User: The target is Protein TAPETUM DETERMINANT 1-like, from commelinids; the sequence may be one domain of it.
Target: MAATLNIFLAILLLSITNGAYGESGGVSYIHVSQARTGRSVEGQPEYEVTVSNKYFCAQSNVLVNCFGLNSVKPVDPRVIKPVDAKRCSINEGKPIPALSQVKFTYAWKTPQDFPVVSALEFC
Starting binder: DKEIKKIVVKAFQKLHKMFKKKFKKKGISPETTKQYLDKMHKIFQEFIEEVKKILEENKDDKKKAKKIIKKLLKKMMKFLKKIMRKILKKN

Predicted complex (target, then binder):
Amino acid sequence: MAATLNIFLAILLLSITNGAYGESGGVSYIHVSQARTGRSVEGQPEYEVTVSNKYFCAQSNVLVNCFGLNSVKPVDPRVIKPVDAKRCSINEGKPIPALSQVKFTYAWKTPQDFPVVSALEFC
Amino acid sequence: DKEIKKIVVKAFQKLHKMFKKKFKKKGISPETTKQYLDKMHKIFQEFIEEVKKILEENKDDKKKAKKIIKKLLKKMMKFLKKIMRKILKKN
Repeated sequence: MAATLNIFLAILLLSITNGAYGESGGVSYIHVSQARTGRSVEGQPEYEVTVSNKYFCAQSNVLVNCFGLNSVKPVDPRVIKPVDAKRCSINEGKPIPALSQVKFTYAWKTPQDFPVVSALEFC
Repeated sequence: DKEIKKIVVKAFQKLHKMFKKKFKKKGISPETTKQYLDKMHKIFQEFIEEVKKILEENKDDKKKAKKIIKKLLKKMMKFLKKIMRKILKKN
């Protein structure tokens, strides 16, 4: 345990002290996952989507692609809501705190993808 | 375990602010500063995974797990501050 952490820290120390080599750019650590709930609505499978902030800084103004968000059941607009033909806001743009998540459910014949488009980091 | 995660988050947030402020004062470019902050994010993610392992391995004794995690966090914060000082001396 402690020996493994010390080796990892040594590798990171060497990487950091030898300069800033590596892939550049801001990184949004918003992770989207989903799973079937096991319930059906109007004969369509229900899915629960979890949007997680995996970072220690809050993430606000989170946008995902949703292409209008198809569902035979109502979806909570406080959690996800279309803002145009392609994109949905998450959490009404409000911050998702560090290591926190928001969840919504929808029901549709096939699962939909919700790739993260943008987020604004607050430390 | 919520309390432990809050302690870890606060420590990394504080360190992040310190890096950003001191690097800006030293004239380090925003791009270079971001590269170092992104490395800190990776360190944070791996530390959180280690916290999860410690909590699982000691699920019968939360007080022991918390003590181990706090010790490791203090060591990590000291190491990262040393690295920051070395980076600042280079410039």
The structures and effects discussed here all come from a structure prediction model, and no experiment has confirmed them. The first candidate carries tyrosine in place of His16, on helix 1 of the binder. What does that mutation do?

Advisor: Tyrosine in place of His16 is predicted to improve binding. In the starting binder, His16 rests against the target's Phe56 and Cys123. Tyr16 keeps both neighbors, adds Cys57, and forms a hydrogen bond to the target's Glu121. The likely reason is that tyrosine pairs a larger aromatic ring with a hydroxyl, so it can cover the greasy patch and still satisfy an acidic neighbor. There is a small cost nearby, where the binder's Val9 loses its contact with Phe56. Tyr16 becomes part of the parent.

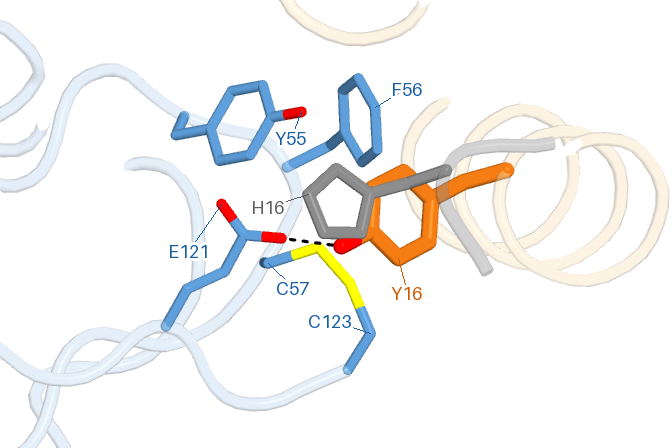
Tyrosine in place of His16, with the old side chain gray, the new one orange and the target's Tyr55, Phe56, Cys57, Glu121 and Cys123 blue. Throughout, dashed lines are the polar contacts of just the one model drawn; the text goes by what most predictions agree on, which may be fewer bonds.

User: The next candidate changes four residues together: histidine in place of Phe12 and methionine in place of Gln13 on helix 1, and asparagine in place of Asp38 and aspartate in place of Glu46 on helix 2. How does it compare with the parent?

Advisor: This set is predicted to impair binding severely. In the parent, Phe12 lies on the target's Phe56, and the side chain of Gln13 also touches Phe56 while hydrogen-bonding to its backbone. Asp38 hydrogen-bonds to Tyr29, and Glu46 sits against Phe8. With all four changed, the model no longer settles on a reliable placement of the binder, so the new contacts can't be read. One plausible factor is that methionine cannot replace the hydrogen bond from Gln13's side chain, but the four mutations are not separated. The parent is unchanged.

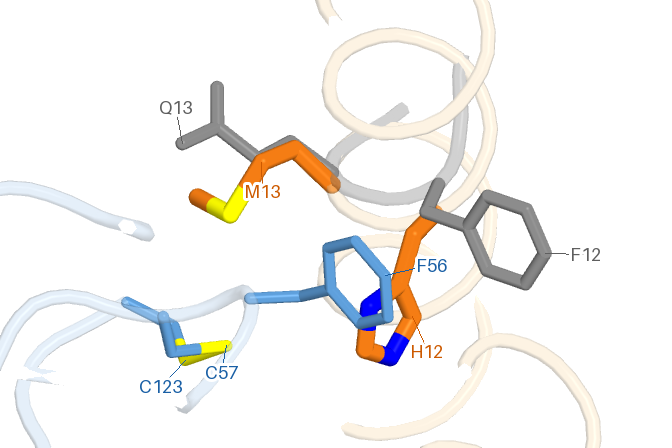
Histidine in place of Phe12 and methionine in place of Gln13, shown with the target's Phe56, Cys57 and Cys123.

User: What about lysine in place of Leu37, on helix 2?

Advisor: Lysine in place of Leu37 is expected to enhance affinity. Leu37 makes only marginal contact with the target's Tyr55, whereas Lys37 forms a salt bridge with Glu121. Opposite charges probably account for the benefit: a positive side chain suits this acidic spot better than a greasy one that has little to cover. The binder's Asp38 loses its hydrogen bond to Tyr29, yet the overall prediction still favors the change. Lys37 joins Tyr16 in the parent, and both now address Glu121.

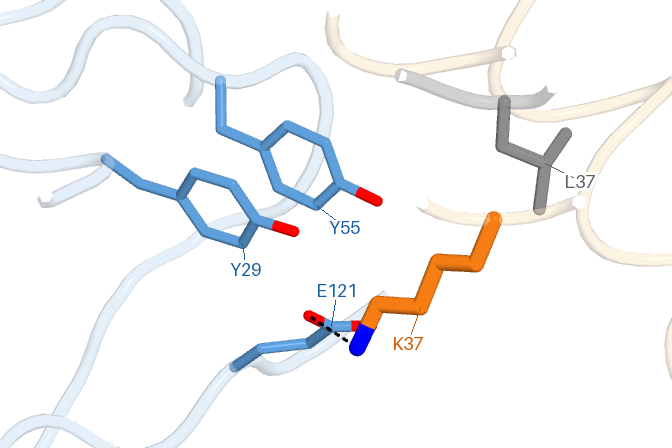
Lysine in place of Leu37, near the target's Tyr29, Tyr55 and Glu121.

User: Now a candidate with tryptophan in place of Phe44, also on helix 2. Does the larger ring system matter?

Advisor: Hardly, on its own: predicted affinity stays about level with the parent. Phe44 already lies against the target's Tyr55, Phe56 and Leu99. Trp44 keeps all three and adds a hydrogen bond to the backbone of Lys54. Elsewhere, the binder's Glu50 and Leu72 gain contact with Ile11, and Lys71 with Met1. These additions look favorable, and the contacts don't explain why they bring no predicted gain. What the result does suggest is that either aromatic residue can fill this position. The parent keeps Phe44.

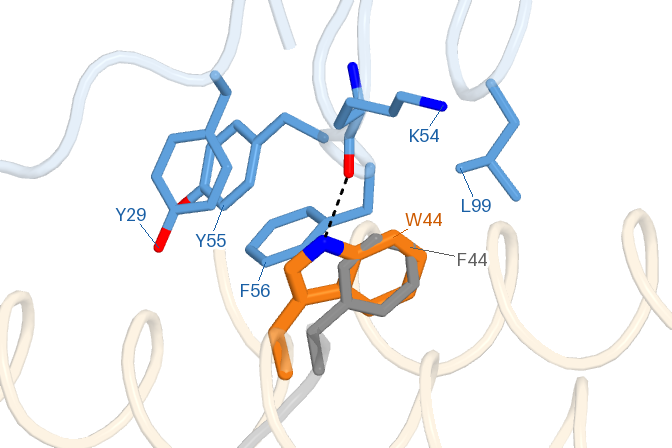
Tryptophan in place of Phe44, among the target's Tyr29, Lys54, Tyr55, Phe56 and Leu99.

User: Consider lysine in place of Tyr16, isoleucine in place of Phe44 and tyrosine in place of Phe79, the last on helix 3. What happens with these three together?

Advisor: A large predicted loss. Before the change, Tyr16 covers the target's Phe56, Cys57 and Cys123 and hydrogen-bonds to Glu121, while Phe44 rests on Tyr55, Phe56 and Leu99. Phe79 has no lasting contact with the target. The candidate has no dependable predicted placement, so its own contacts are unknown. Two aromatic rings disappear from the area around Phe56, which may be much of the problem, although the share of each mutation can't be told. None of the three is carried forward.

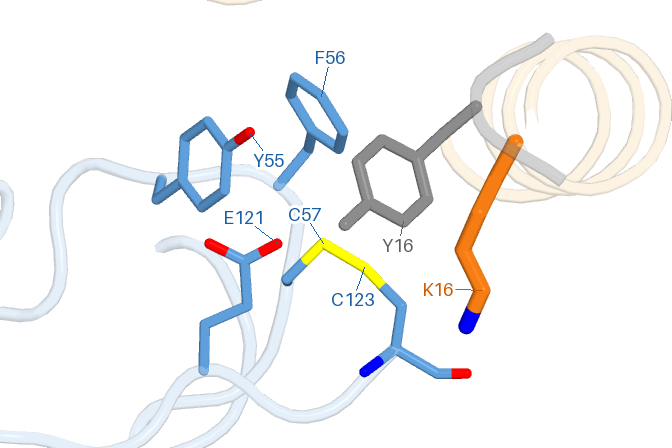
Lysine in place of Tyr16, with the candidate laid onto the parent's pose beside the target's Tyr55, Phe56, Cys57, Glu121 and Cys123.

User: Another candidate combines glutamine in place of Asp38 and alanine in place of His41, both on helix 2, with alanine in place of Lys90 near the end of helix 3. What is the effect?

Advisor: The combination is predicted to improve binding. Asp38 only grazes the target's Ser24 and Tyr29, but Gln38 hydrogen-bonds to the backbone of Tyr21. Ala41, though much smaller than His41, still touches the same two residues, Tyr29 and Tyr55. Position 90 has no steady contact with the target before or after. The new hydrogen bond from Gln38 is the clearest difference and may contribute, but no candidate tests it alone. All three mutations enter the parent.

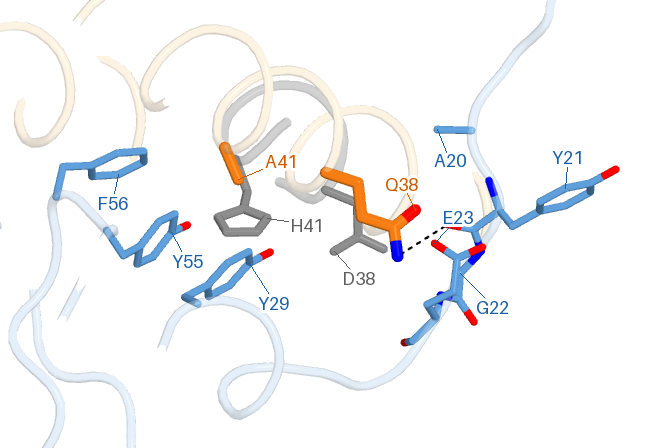
Glutamine in place of Asp38 and alanine in place of His41, around the target's Ala20, Tyr21, Gly22, Glu23, Tyr29, Tyr55 and Phe56.

User: Back on helix 1, what does arginine in place of Lys17 do?

Advisor: Arginine in place of Lys17 leaves the predicted affinity essentially unchanged. Both side chains are positively charged, and both make only fleeting contact with the target's Cys123. Swapping one for the other probably matters little because charge is preserved and there is so little contact to alter. The parent keeps Lys17.

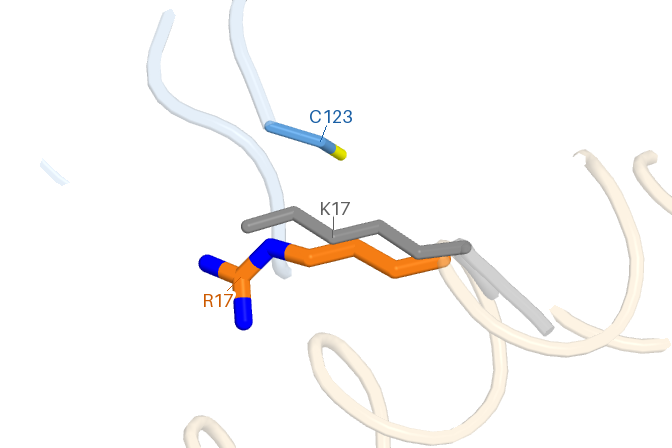
Arginine in place of Lys17, close to the target's Cys123.

User: And alanine in place of Lys86, on helix 3?

Advisor: No meaningful change is predicted here either. Lys86 has no steady contact with the target, and neither does Ala86. The mutation removes a positive charge and a long side chain, but at a position that seems to lie outside the interface. Lys86 stays in the parent.

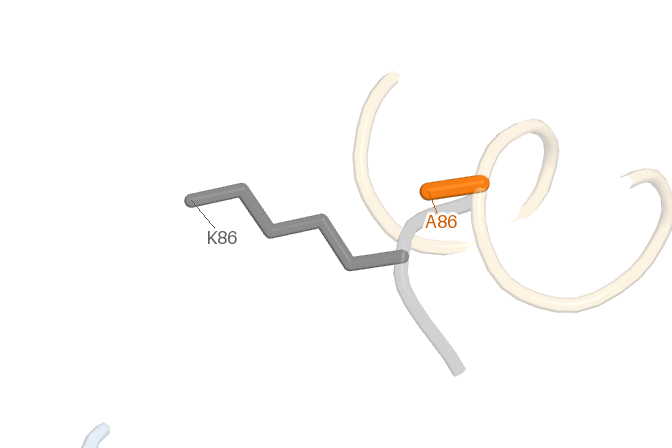
Alanine in place of Lys86, with no target residue close enough to be drawn.

User: The following candidate has leucine in place of Met18 on helix 1, valine in place of both Ile43 and Ile54 on helix 2, and lysine in place of Met84 on helix 3. These look mostly conservative. Are they?

Advisor: Not in their combined effect, which is expected to reduce affinity sharply. Ile43 lies against the target's Leu12 and Ile54 against Met1, while Met18 and Met84 have no lasting target contact. The model finds no trustworthy arrangement for the candidate, so its contacts can't be compared. Valine is smaller than isoleucine and could cover Leu12 and Met1 less well, but the known contacts don't explain so large a drop. The parent stays as it is.

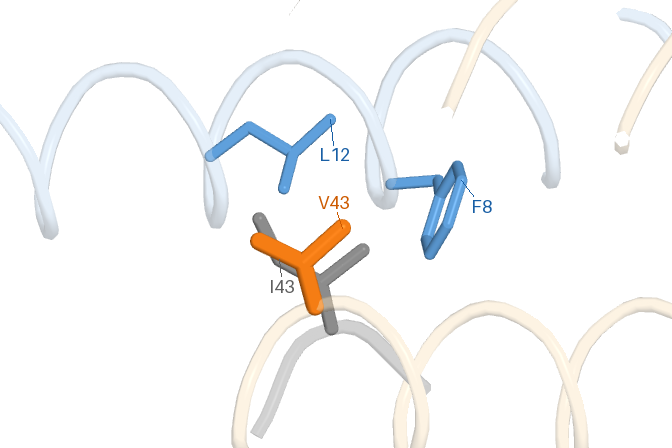
Valine in place of Ile43, with the candidate laid onto the parent's pose near the target's Phe8 and Leu12.

User: Next come arginine in place of Lys17, tryptophan in place of Phe44, phenylalanine in place of Gln45 and alanine in place of Lys86, all at once. Does combining them change the picture?

Advisor: Yes, a gain in binding is predicted. Trp44 again keeps the target's Tyr55, Phe56 and Leu99 and hydrogen-bonds to the backbone of Lys54. Next to it, Gln45 merely brushes Tyr29 and Lys54, whereas Phe45 rests firmly on both and on Tyr55. Arg17 still has only slight contact with Cys123, and Ala86 has none. The binder shifts somewhat, and Ile48 loses Leu99.

The mutations at 17, 44 and 86 each made little difference when tried singly, the one at 44 in an earlier parent. That points to Phe45, or to its partnership with the others, as a likely source of the gain, since an aromatic ring suits a surface containing two tyrosines. Phe45 has not been tried alone, so this remains an inference. All four mutations are now in the parent.

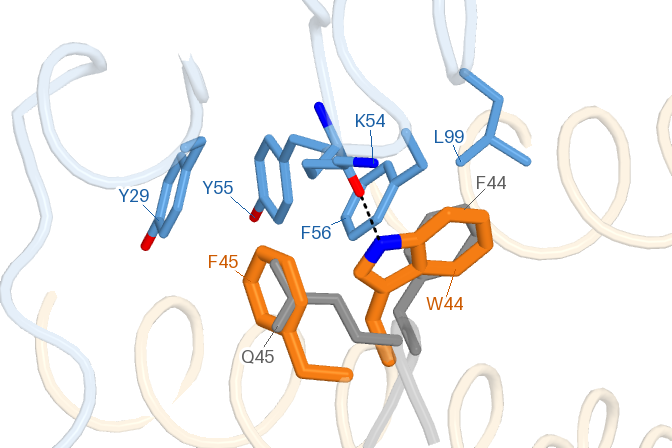
Tryptophan in place of Phe44 and phenylalanine in place of Gln45, against the target's Tyr29, Lys54, Tyr55, Phe56 and Leu99.

User: What if aspartate takes the place of Lys34, at the start of helix 2?

Advisor: Predicted affinity holds steady, even though the charge is reversed. Neither Lys34 nor Asp34 has a lasting contact with the target, which probably explains the small effect. The binder moves a little and Tyr16 loses Cys57, without a clear predicted penalty. The mutation is not adopted.

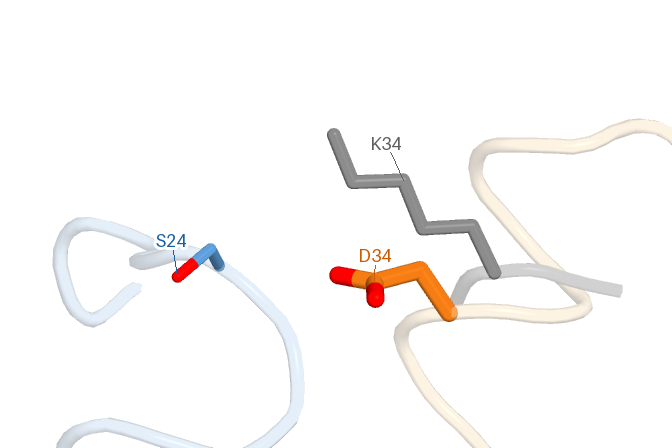
Aspartate in place of Lys34, with the target's Ser24 nearby.

User: Here is a candidate with four mutations on helix 2: methionine in place of Lys37, glutamine in place of Lys39, phenylalanine in place of Ile43 and tyrosine in place of Phe45. What does the model expect?

Advisor: It expects a much weaker binder. Lys37 gives up its salt bridge with the target's Glu121, and Met37 only skims Tyr55. Position 39 stays marginal, near Ser15 and now Leu14. Phe43 gains real contact with Ile7 and Ile11, where Ile43 had just a light touch on Ile11 and Ser15. Tyr45 exchanges its contacts with Tyr29, Lys54 and Tyr55 for Phe56 and a hydrogen bond to the backbone of Lys54.

The binder also shifts. Phe12 gains Tyr55 and Ile48 gains Phe56, but Gln13, Tyr16 and Met40 all lose Phe56. Uncharged methionine cannot replace the salt bridge, which may be part of the loss; the rest can't be divided among the mutations. The parent is retained.

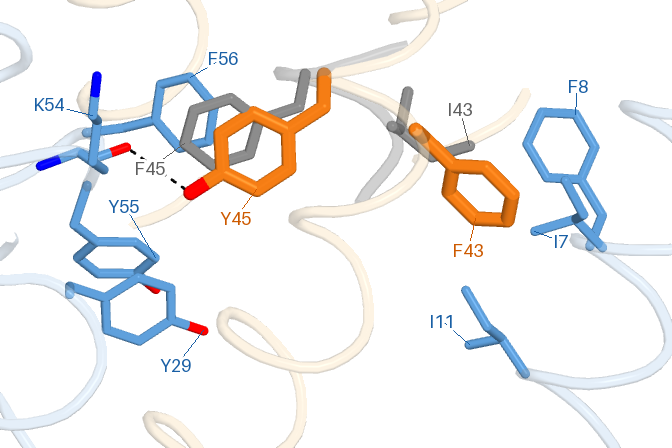
Phenylalanine in place of Ile43 and tyrosine in place of Phe45, with the old binder laid onto the new pose around the target's Ile7, Phe8, Ile11, Tyr29, Lys54, Tyr55 and Phe56.

User: On helix 3, how does valine in place of Leu72 fare?

Advisor: Valine in place of Leu72 is predicted to be neutral. Leu72 just reaches the target's Ile7, and the shorter Val72 has no steady contact. So little is lost that a negligible effect seems reasonable. Leu72 remains in the parent.

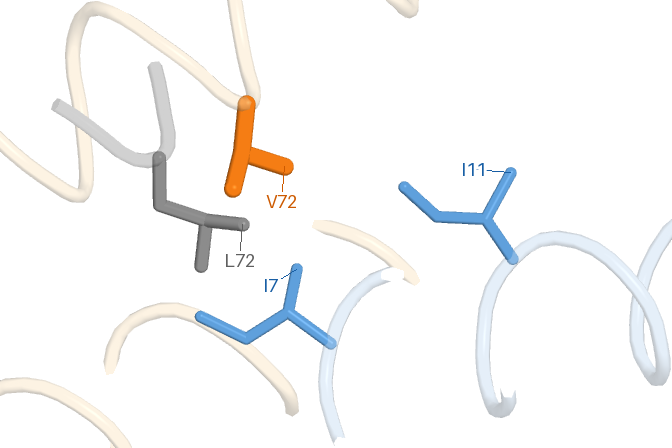
Valine in place of Leu72, facing the target's Ile7 and Ile11.

User: Now methionine in place of Lys37 and alanine in place of Glu46 on helix 2, with phenylalanine in place of Leu72 and tryptophan in place of Met76 on helix 3. What is the result?

Advisor: Binding is predicted to be strongly impaired. Met37 again lacks the salt bridge with the target's Glu121. Glu46 touches Ile11 and hydrogen-bonds to Ser15, while Ala46 touches only Phe8. Phe72 finds no steady partner, and Trp76 contacts Leu5 and Phe8 where Met76 covers Phe8 and Ile11.

As the binder shifts, Phe12 picks up Tyr55 and Cys57, and Tyr16 packs against Glu121, but Gln13, Tyr16 and Met40 lose Phe56. Losing two charged side chains that bond to the target may contribute, though the mutations came together. The parent does not change.

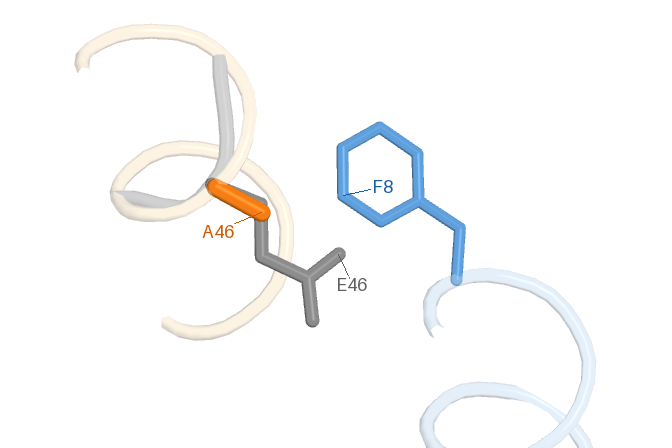
Alanine in place of Glu46, with the old binder laid onto the new pose beside the target's Phe8.

User: Suppose helix 2 takes glutamine in place of Lys42, phenylalanine in place of Trp44, glutamine in place of Phe45 and lysine in place of Glu50. Better or worse than the parent?

Advisor: Worse, by a plain margin in the prediction. Lys42 hydrogen-bonds to the backbone of the target's Asn18, but Gln42 just glances off Thr17. Phe44 loses the hydrogen bond to Lys54's backbone, though it still covers Tyr55, Phe56 and Leu99 and now touches Lys54 too. Gln45 is reduced to slight contact with Tyr29 and Lys54, and Lys50 no longer reaches Ile7. The binder shifts, letting Ile48 regain Leu99. The loss of Phe45's aromatic surface is a reasonable suspect, but not an isolated one. These mutations are dropped.

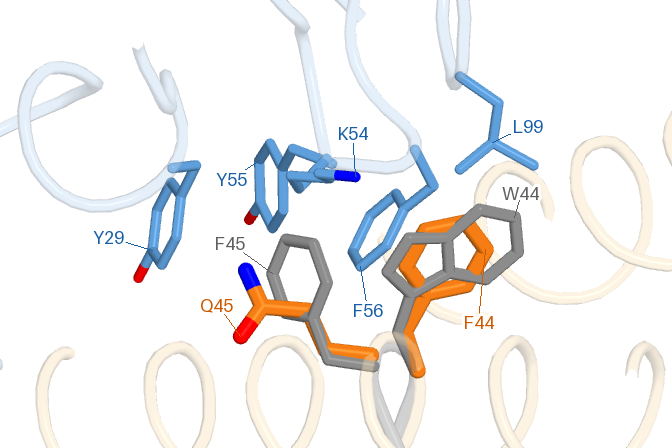
Phenylalanine in place of Trp44 and glutamine in place of Phe45, with the old binder laid onto the new pose near the target's Tyr29, Lys54, Tyr55, Phe56 and Leu99.

User: What about proline in place of Lys39 and valine in place of Ala41 on helix 2, plus arginine in place of Lys75 on helix 3?

Advisor: Together they are expected to reduce affinity greatly, although several local contacts grow. Pro39 rests on the target's Ser15, Val41 touches Tyr29 as well as Tyr55, and Arg75 contacts Leu5 in place of light touches on Thr4 and Phe8. Arg17, Gln35 and Lys42 also gain contacts, with Cys123, Ala20 and Ile11 respectively. Against that, the binder shifts, Tyr16 loses its hydrogen bond to Glu121, and Phe45 loses Tyr55. Proline tends to disrupt a helix, so Pro39 may be disturbing helix 2, but it was not tested by itself. The parent stands.

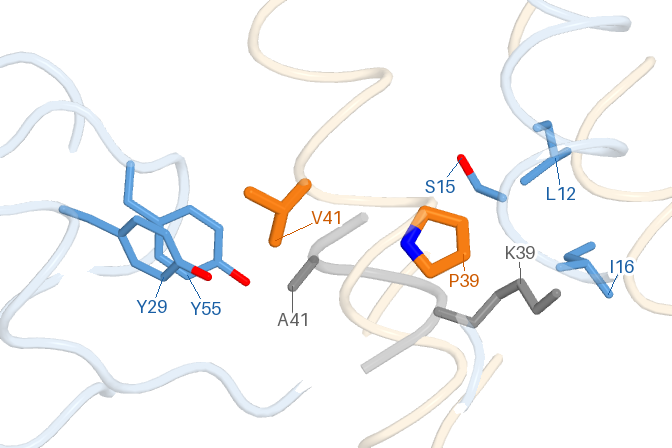
Proline in place of Lys39 and valine in place of Ala41, close to the target's Leu12, Ser15, Ile16, Tyr29 and Tyr55.

User: And a candidate with phenylalanine in place of Tyr16, histidine in place of Arg17, tyrosine in place of Trp44 and glutamine in place of Glu46?

Advisor: A large predicted loss of affinity. Phe16 still covers the target's Phe56 and Cys123 but loses Cys57 and the hydrogen bond to Glu121. His17 has no steady contact. Tyr44 keeps the hydrogen bond to Lys54's backbone and its place on Tyr55 and Phe56, but gives up Leu99. Gln46 stays on Ile11 without the hydrogen bond to Ser15.

With the shift in pose, Lys5 loses both its contact with Leu99 and its hydrogen bond to that residue's backbone. Val9 trades Ala98 for Phe56, and Glu50 gains Thr4. Phenylalanine lacks tyrosine's hydroxyl, which fits the lost bond to Glu121, but no single mutation can be blamed for the whole drop. The parent is kept.

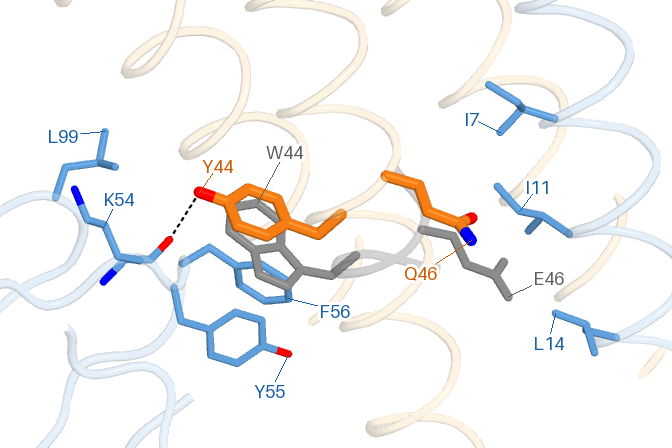
Tyrosine in place of Trp44 and glutamine in place of Glu46, with the target's Ile7, Ile11, Leu14, Lys54, Tyr55, Phe56 and Leu99.

User: Which design is the best overall, and what does it carry?

Advisor: The best is the parent that gained Arg17, Trp44, Phe45 and Ala86 together, on top of Tyr16, Lys37, Gln38, Ala41 and Ala90. Its predicted binding is far better than that of the starting binder, and its interface is modelled with confidence.
Final binder: DKEIKKIVVKAFQKLYRMFKKKFKKKGISPETTKQYKQKMAKIWFEFIEEVKKILEENKDDKKKAKKIIKKLLKKMMKFLKKIMRAILKAN

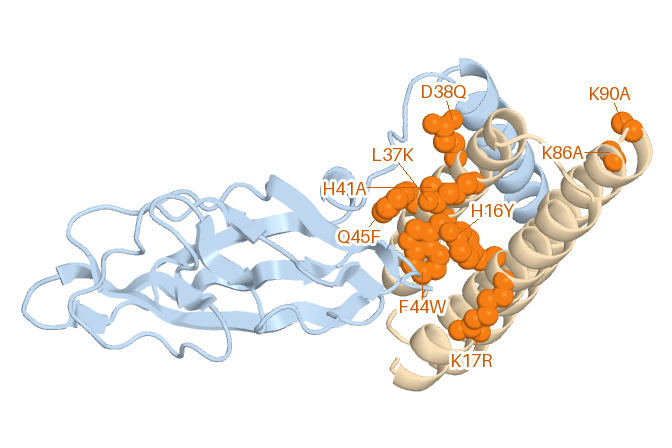
The whole final complex, with the target pale blue, the binder pale orange and the side chains that differ from the start as orange spheres.

User: So what does this target want from a binder?

Advisor: The predictions favor an aromatic and hydrophobic surface over the target's Phe56, Tyr55 and Leu99, edged with well-placed polar and charged groups. On helix 1, position 16 does best with tyrosine, which covers Phe56 and the nearby cysteines and bonds to Glu121. Lysine and phenylalanine there appear only in groups that fare much worse. Phe12 and Gln13 also meet Phe56, and the one candidate that changes them, along with two other residues, does badly.

On helix 2, position 37 wants a positive charge for Glu121: lysine helps by itself, and both groups that replace it with methionine lose heavily. Position 44 wants a large aromatic residue, with phenylalanine and tryptophan about equal in the single test. Phenylalanine looks favorable at 45, though only from combined mutations. Glu46 and Lys42 offer hydrogen bonds to Ser15 and to Asn18's backbone; keeping them is sensible, if not proven individually.

On helix 3, Met76 and Phe79 give the final design hydrophobic cover over Phe8, with Ile11 and Leu12 alongside. Positions 17, 34, 72 and 86 tolerate the single mutations tried, so they offer little predicted leverage. The main things to avoid are losing the charge at 37 and stripping aromatic surface from 16, 44 and 45. Proline within helix 2 is also a risk, with the caution that its only test included other mutations.